Researcher: What is the target, and where does the binder sit?

Modeller: It is a FeoA family protein from Vibrionaceae, possibly a single domain of it. The binder, a nanobody, covers a site made of strands and neighbouring helices. All structures and binding outcomes here are computed, so experiments might show something different.

Researcher: The target sequence is: MFGFFKKNKEKHSQQDQQKTLFGAALHTEHKIKQIRQEDQEMAYFLNTLGCFEGEPVTIVSVLSDTYVISVKDARYSIDSDLAKTVVLY

The starting nanobody is: QVQLVESGGGLAKPGGSLRLSCVATGTIYRILIMGWYRQAPGKDRELVAEISLRGTAKYADSVKGRFTISRDDAKNAVYLQMSDLKSEDTAVYYCNINLAGEVTPDNPRGEYWGQGTRVTVSS

The two are predicted to dock like this:
């Protein structure tokens, strides 16, 4: 299954407009609103990193498709599909 | 603990073929980028090929059209099919992967390297 969310303009659901870690500001503390459940394996993995509703998360760096994030005083490497799964306030 | 096991290197004649394999073992959720680098004596290590999780491959100009990278995520494996081998392909070839998961200051991108497999192309 593809990990990309649809980006075309004819689908203007709330999910198409939701802010996620994908493309979010670096070095800024964000607050997790929810973890998308469309891919339960990705959601479970993010939960094992400590990514839950209400948890602070910061993007430390981005290179190509790879995000390094900080959660609960630890750093993790994730791809853009995992980043899109993390919805922010 | 993640380990990379390379195989498939050896001696080949010009115009010949070899297939390199690299299998990652250990606790692995998701491998982001898989690739092959090489280092000839007295030269810097250089990218040969890499392949993203989506299957997008990149190649060094010197190997385009002769080498093909592929990955098998069920086996946590990456392969390099080398065809039309030339003497300038002689090098130690290293498998490289980037894992999703915890990183540290001394491995800030989650990179892991194999020990290398030697490829020698000579008459």
């Amino acid at each position: 299954m593809f990990g990309f969310f649809k980006k075309n303009k004819e689908k203007h659901s709330q999910q198409d407009q939701q802010k996620t870690l994908f493309g979010a500001a670096l070095h800024t503390e964000h607050k997790i609103k929810q973890i998308r459940q469309e891919d339960q394996e990705m959601a479970y993995f993010l939960n094992t990193l400590g990514c839950f509703e209400g948890e602070p998360v910061t993007i430390v760096s981005v290179l190509s498709d790879t995000y390094v994030i900080s959660v609960k005083d630890a750093r993790y490497s994730i791809d853009s599909d995992l980043a899109k799964t993390v919805v922010l306030y | 603990q993640v380990q990379l096991v390379e195989s498939g290197g050896g001696l080949a004649k010009p115009g010949g073929s070899l297939r390199l394999s690299c299998v990652a073992t250990g606790t692995i959720y998701r491998i982001l980028i898989m690739g092959w680098y090489r280092q000839a004596p007295g030269k810097d290590r250089e990218l040969v090929a890499e392949i993203s999780l989506r299957g997008t491959a990149k190649y060094a100009d010197s190997v385009k059209g002769r080498f093909t990278i592929s990955r098998d995520d069920a086996k946590n494996a990456v392969y390099l099919q080398m065809s039309d081998l030339k003497s300038e392909d002689t090098a130690v070839y290293y498998c490289n992967i980037n894992l999703a998961g915890e990183v540290t200051p001394d491995n800030p991108r989650g990179e892991y390297w194999g020990q290398g497999t030697r490829v020698t192309v000579s008459s």

Numbering runs sequentially along each chain, with no antibody scheme. What holds them together at first?

Modeller: In the binder's CDR3, G101 and V103 make backbone-to-backbone hydrogen bonds with target S77 and R75. Binder Y29 and A100 rest on target F45, while binder R30 and R54 form salt bridges with target D79 and D81. Each step is compared with the template, the best design so far.

Researcher: What comes of E102→A and R109→A in CDR3?

Modeller: Predicted binding is reduced. Binder E102 lies against target Y76 and binder R109 against target L63, but the alanine version has no reliably modelled placement. Trimming both side chains may remove useful packing, though their effects cannot be separated. The starting design remains the template.

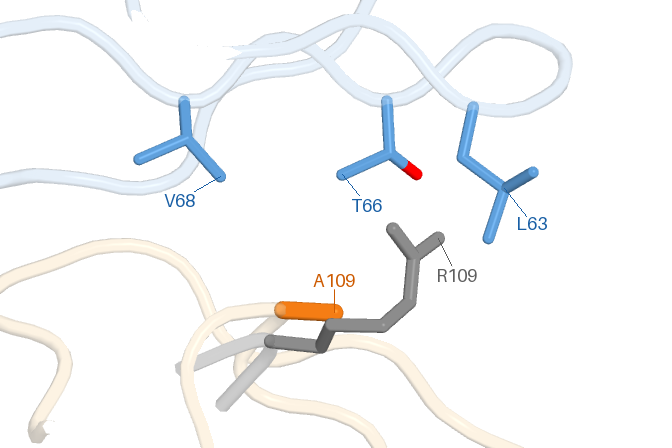
R109→A near target L63, T66 and V68, with the old side chain gray, the new one orange and target residues blue. The close-ups each come from a single predicted structure, whose polar contacts are dashed; the text follows the consensus of the predictions, so the two can differ.

Researcher: What about I33→S in CDR1, L53→S in CDR2 and R109→F in CDR3?

Modeller: This is a better predicted binder and becomes the template. F109 keeps the contact with target L63 and adds V68, a nonpolar pair that plausibly suits an aromatic ring. S33 now grazes target T66, and S53, like the leucine, only brushes target D79. Binder L99 and G101 also gain backbone hydrogen bonds to target S77. No single replacement can take the credit.

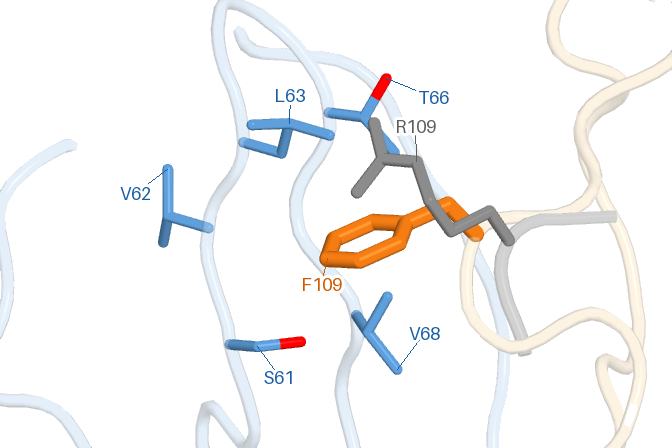
R109→F with target S61, L63, T66 and V68.

Researcher: And E102→D, V103→Q and P108→F, all in CDR3?

Modeller: Predicted binding is greatly reduced, so the template stays. The shorter D102 only skims target R75 and Y76, and F108 loses proline's faint touch on target V68. Q103 keeps the backbone bond to target R75, but its packing moves from S77 to V68. The new hydrogen bonds to target S77 vanish, as does binder R54's salt bridge with target D81, suggesting a disturbance beyond the replaced residues.

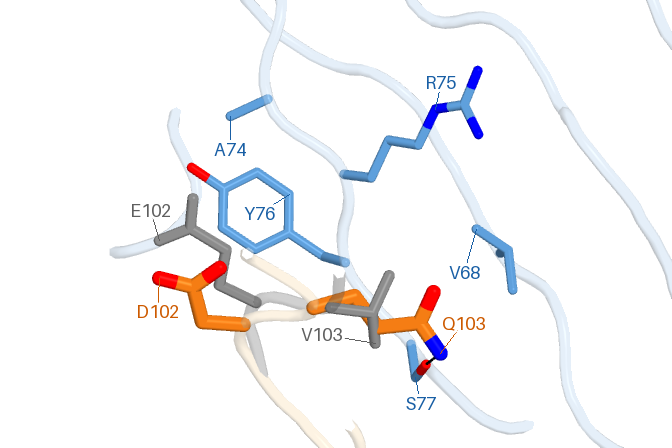
V103→Q and E102→D with target V68, R75, Y76 and S77.

Researcher: How do L32→F in CDR1, T56→I in CDR2 and E102→I fare?

Modeller: The design is predicted to bind worse and is set aside. F32 adds target T66 and L82 to leucine's contacts with S77, I78 and D79. Binder position 56 has no stable partner either way, and I102 still meets target Y76. These contacts do not explain the decline, but they show that touching more residues need not help.

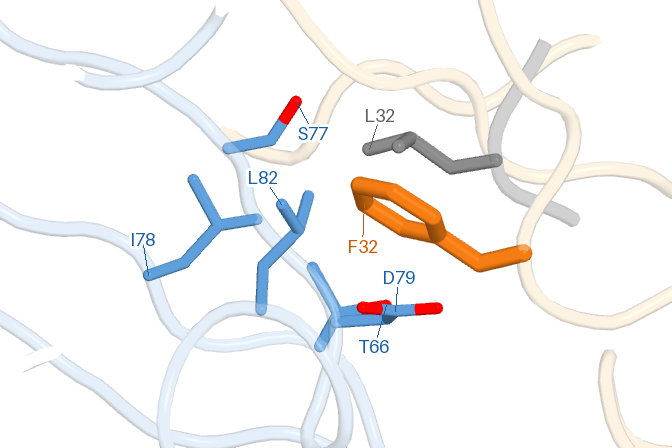
L32→F with target T66, S77, I78, D79 and L82.

Researcher: What does E102→P do alone?

Modeller: Predicted binding is essentially unchanged, and the template keeps E102. Proline sits against target Y76 as glutamate does, which suggests that this contact needs no negative charge.

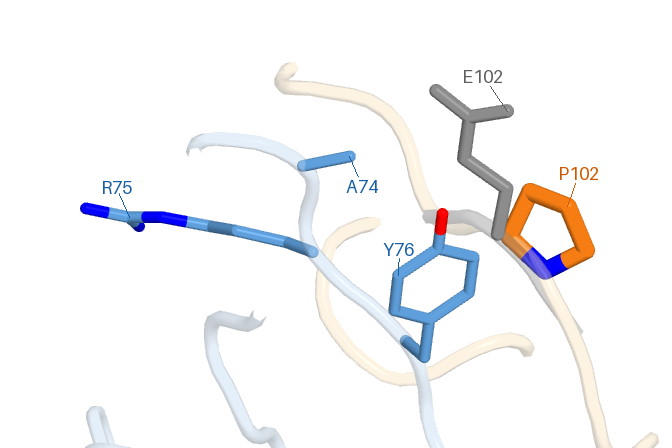
E102→P with target A74, R75 and Y76.

Researcher: What about Y29→F in CDR1 together with E102→K?

Modeller: Predicted binding is improved, and both enter the template. Where tyrosine rests only on target F45, F29 reaches E41, M42, F45 and L82. Losing the hydroxyl may let the ring settle into this largely nonpolar helical patch. K102 retains the contact with target Y76, and its reversed charge could also contribute.

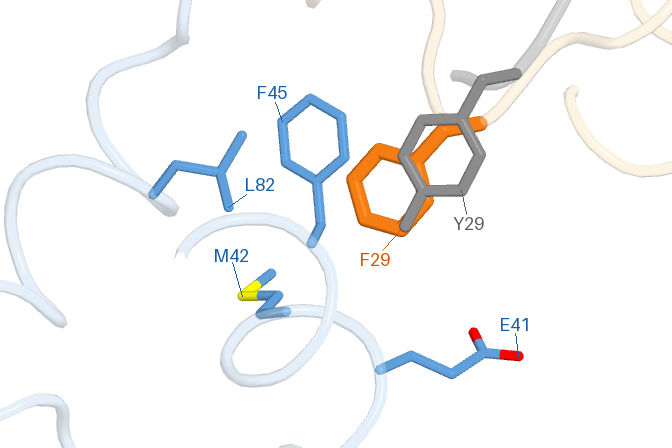
Y29→F with target E41, M42, F45 and L82.

Researcher: And R30→T in CDR1?

Modeller: That is a much poorer predicted binder, so R30 stays. Arginine forms a salt bridge with target D79, whereas the short, neutral threonine finds no lasting partner. Binder F29 also loses target E41 and L82, and binder L32 loses its current contact with target T66. The arginine may both pair charges and steady the loop.

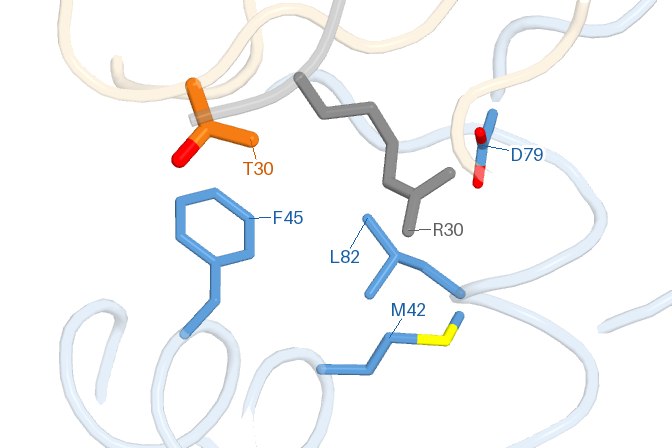
R30→T with target M42, F45, D79 and L82.

Researcher: What follows from F29→L, P108→I and F109→E?

Modeller: The design is predicted to bind far worse, and none is kept. L29 holds only target F45 of the helical patch, and I108 loses the light touch on target V68. E109 merely skims target L63, T66, V68 and S77. A carboxylate probably suits the nonpolar L63 and V68 less than a ring does, but both aromatic contacts weaken together here.

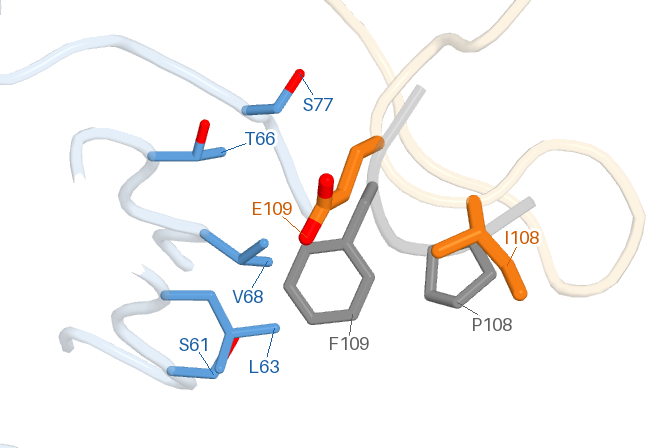
F109→E and P108→I with target L63, T66, V68 and S77.

Researcher: How about F29→S, with L99→Y and G101→D in CDR3?

Modeller: Predicted binding is sharply reduced, and the template stands. In the template, F29 covers the helical patch while binder L99 and G101 hydrogen-bond through their backbones to target S77. The variant cannot be placed with confidence, so its contacts are unknown. Losing the ring or crowding the backbone pairing are both possible causes.

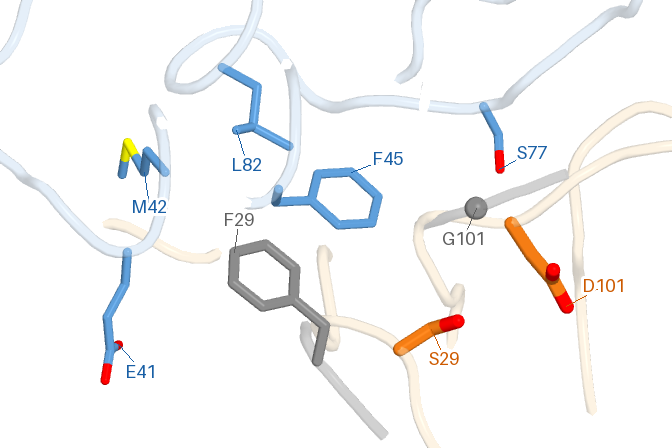
G101→D and F29→S with target E41, M42, F45, S77 and L82.

Researcher: What do S53→E and L99→I give?

Modeller: They give a far poorer predicted binder and are dropped. In this template S53 hydrogen-bonds to target D65, whereas E53 puts a negative charge beside target D79 and D81. I99 preserves the backbone bond to target S77, and binder R30 gains packing against target D79. Repulsion is the likeliest explanation, although this step does not isolate it.

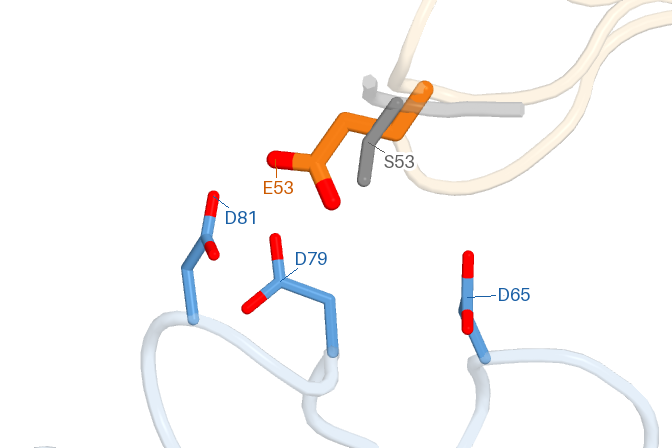
S53→E with target D65, D79 and D81.

Researcher: And R30→H with L99→F?

Modeller: Predicted binding is greatly reduced, so neither is carried forward. H30 loses the salt bridge to target D79 and makes no consistent contact, while F99 keeps the backbone bond to target S77. This echoes the threonine result and points to the missing arginine, without clearing F99.

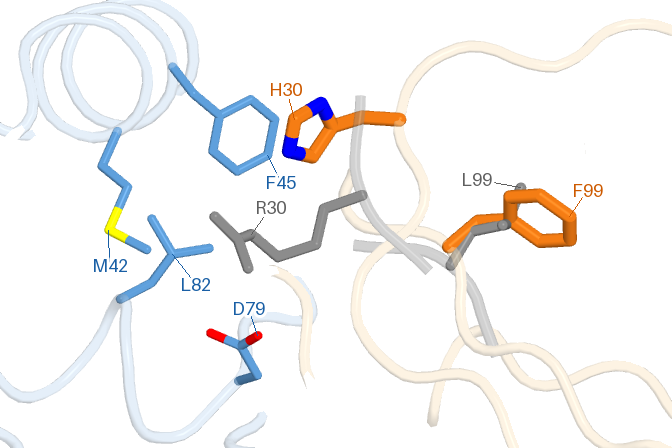
R30→H and L99→F with target M42, F45, D79 and L82.

Researcher: What if R30→H comes with S53→R and K102→R?

Modeller: That design is predicted to bind worse, leaving the template as it is. H30 leans on target F45 in place of the salt bridge. R53 gives up the hydrogen bond to target D65 and only brushes E41 and D79, while R102 adds target A74 to Y76. Binder F109 gains target T66, but binder F29 and L32 lose the same contacts as with T30. The gains apparently fail to offset the losses.

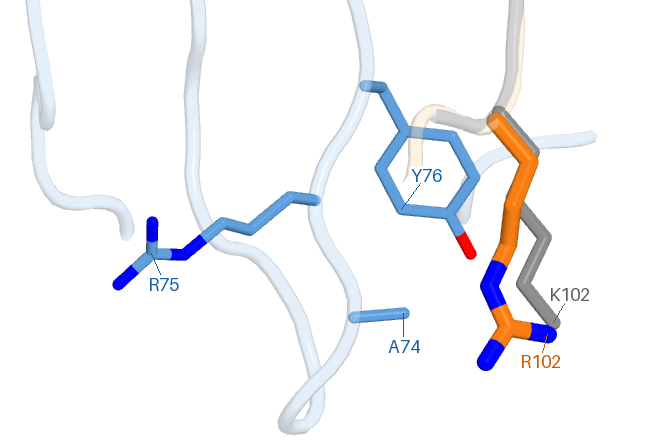
K102→R with target A74, R75 and Y76.

Researcher: How does P108→M fare by itself?

Modeller: It is a poorer predicted binder, so proline remains. P108 lightly touches target V68, and methionine skims V60, S61, V68 and R75 without settling against any. Proline's rigidity may help shape CDR3, though the contacts alone do not show why it is preferred.

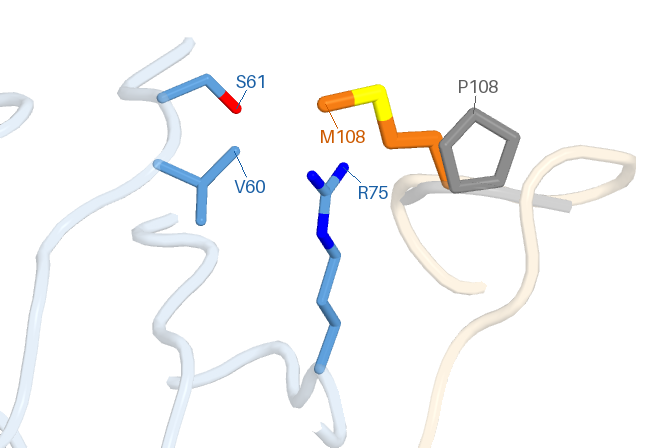
P108→M with target V60, S61 and R75.

Researcher: What about L32→N?

Modeller: Predicted binding is improved, and N32 joins the template. Leucine lies against target T66, S77, I78 and D79, whereas asparagine only grazes D79, and the nanobody shifts. Binder R30 gains packing and a salt bridge with target E41, and binder I31 meets target F45, while binder F29 leaves E41, F45 and L82. The benefit seems to come from this rearrangement more than from any contact of asparagine's own.

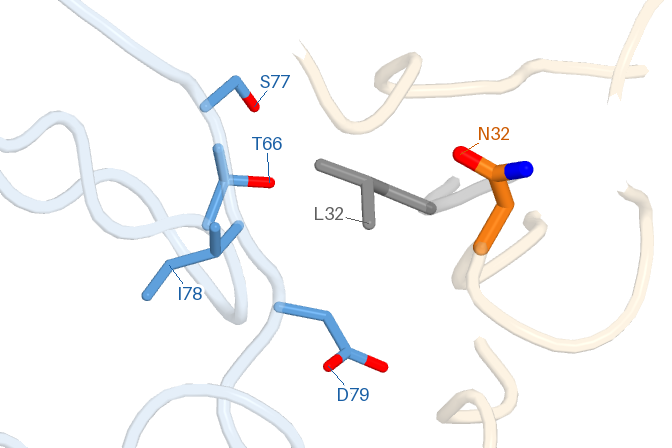
L32→N with target T66, S77, I78 and D79.

Researcher: And S52→Q in CDR2 with G101→Y?

Modeller: The pair is predicted to bind much worse and is not kept. Q52 trades serine's hydrogen bond to target D81 for bonds to the backbone of S80 and D81. Y101 loses the backbone pairing with target S77 and only skims that strand. Binder T56 and L99 gain hydrogen bonds to target D81 and S77, but binder E50 and N98 lose theirs to target S64 and T66. A bulky residue may prevent the close approach that glycine allows, though Q52 could share the blame.

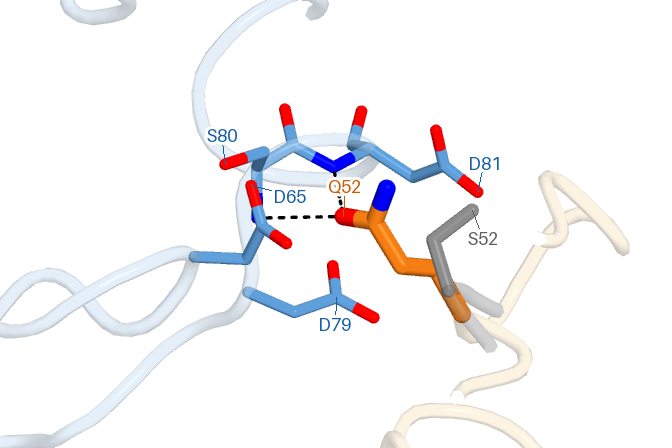
S52→Q with target D65, D79, S80 and D81.

Researcher: What does N32→T do?

Modeller: Predicted binding is greatly reduced, and the template keeps N32. Threonine presses on target D79, which asparagine only grazes, and the nanobody shifts again. Binder R30 leaves target E41 for salt bridges with D79 and D81, and binder F29 replaces I31 on target F45. This partly restores the earlier arrangement, suggesting that position 32 governs how CDR1 sits and that being small and polar is not enough.

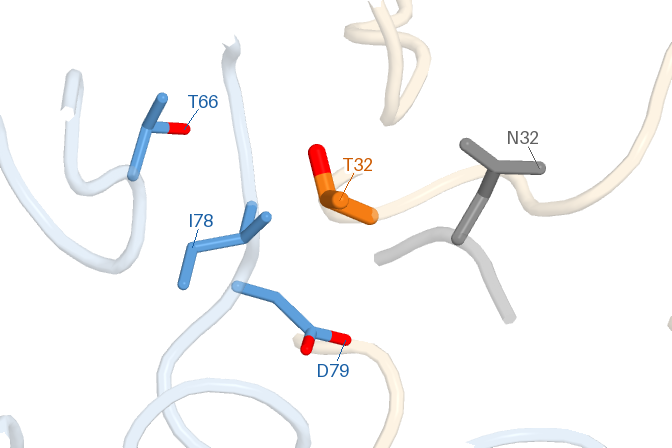
N32→T with target T66, I78 and D79.

Researcher: Which design is best overall?

Modeller: The one carrying Y29→F, L32→N, I33→S, L53→S, E102→K and R109→F. It is a far better predicted binder than the start, with a confidently modelled interface. Its sequence is: QVQLVESGGGLAKPGGSLRLSCVATGTIFRINSMGWYRQAPGKDRELVAEISSRGTAKYADSVKGRFTISRDDAKNAVYLQMSDLKSEDTAVYYCNINLAGKVTPDNPFGEYWGQGTRVTVSS

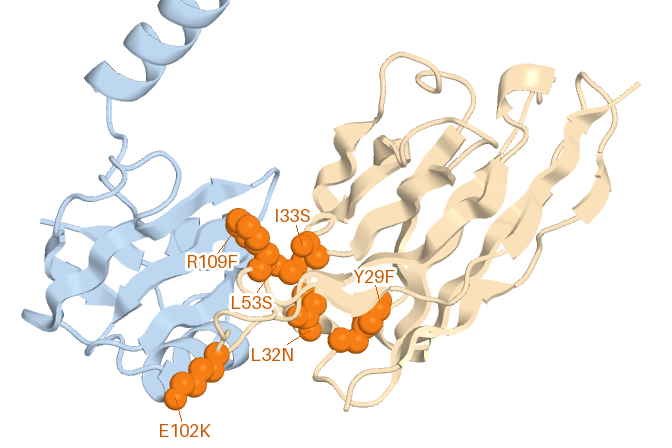
The whole final complex, with the target pale blue, the binder pale orange and side chains that differ from the start as orange spheres.

Researcher: So what does this target want from a binder?

Modeller: Along the strands, the predictions favor backbone pairing of binder G101 and V103 with target S77 and R75, a proline at 108, and an aromatic F109 against target S61, L63 and V68. Binder position 102 is more tolerant, since varied side chains rest on target Y76. Binder E50 and N98 add hydrogen bonds to target S64 and T66.

Around the helices, they favor arginines facing acidic residues: binder R30 pairs with target D39 and E41, and binder R54 with D39. Nonpolar binder I31 and A100 cover target F45, in an arrangement that comes with asparagine at 32. Small, neutral serines at binder positions 33, 52 and 53 sit against target D79 or D81.

The clearest things to avoid are threonine at 30 or 32 and methionine at 108, each of which reduces predicted binding on its own. Acidic side chains at 53 or 109 and larger residues at 101 also look unfavorable, though that evidence comes only from combined replacements.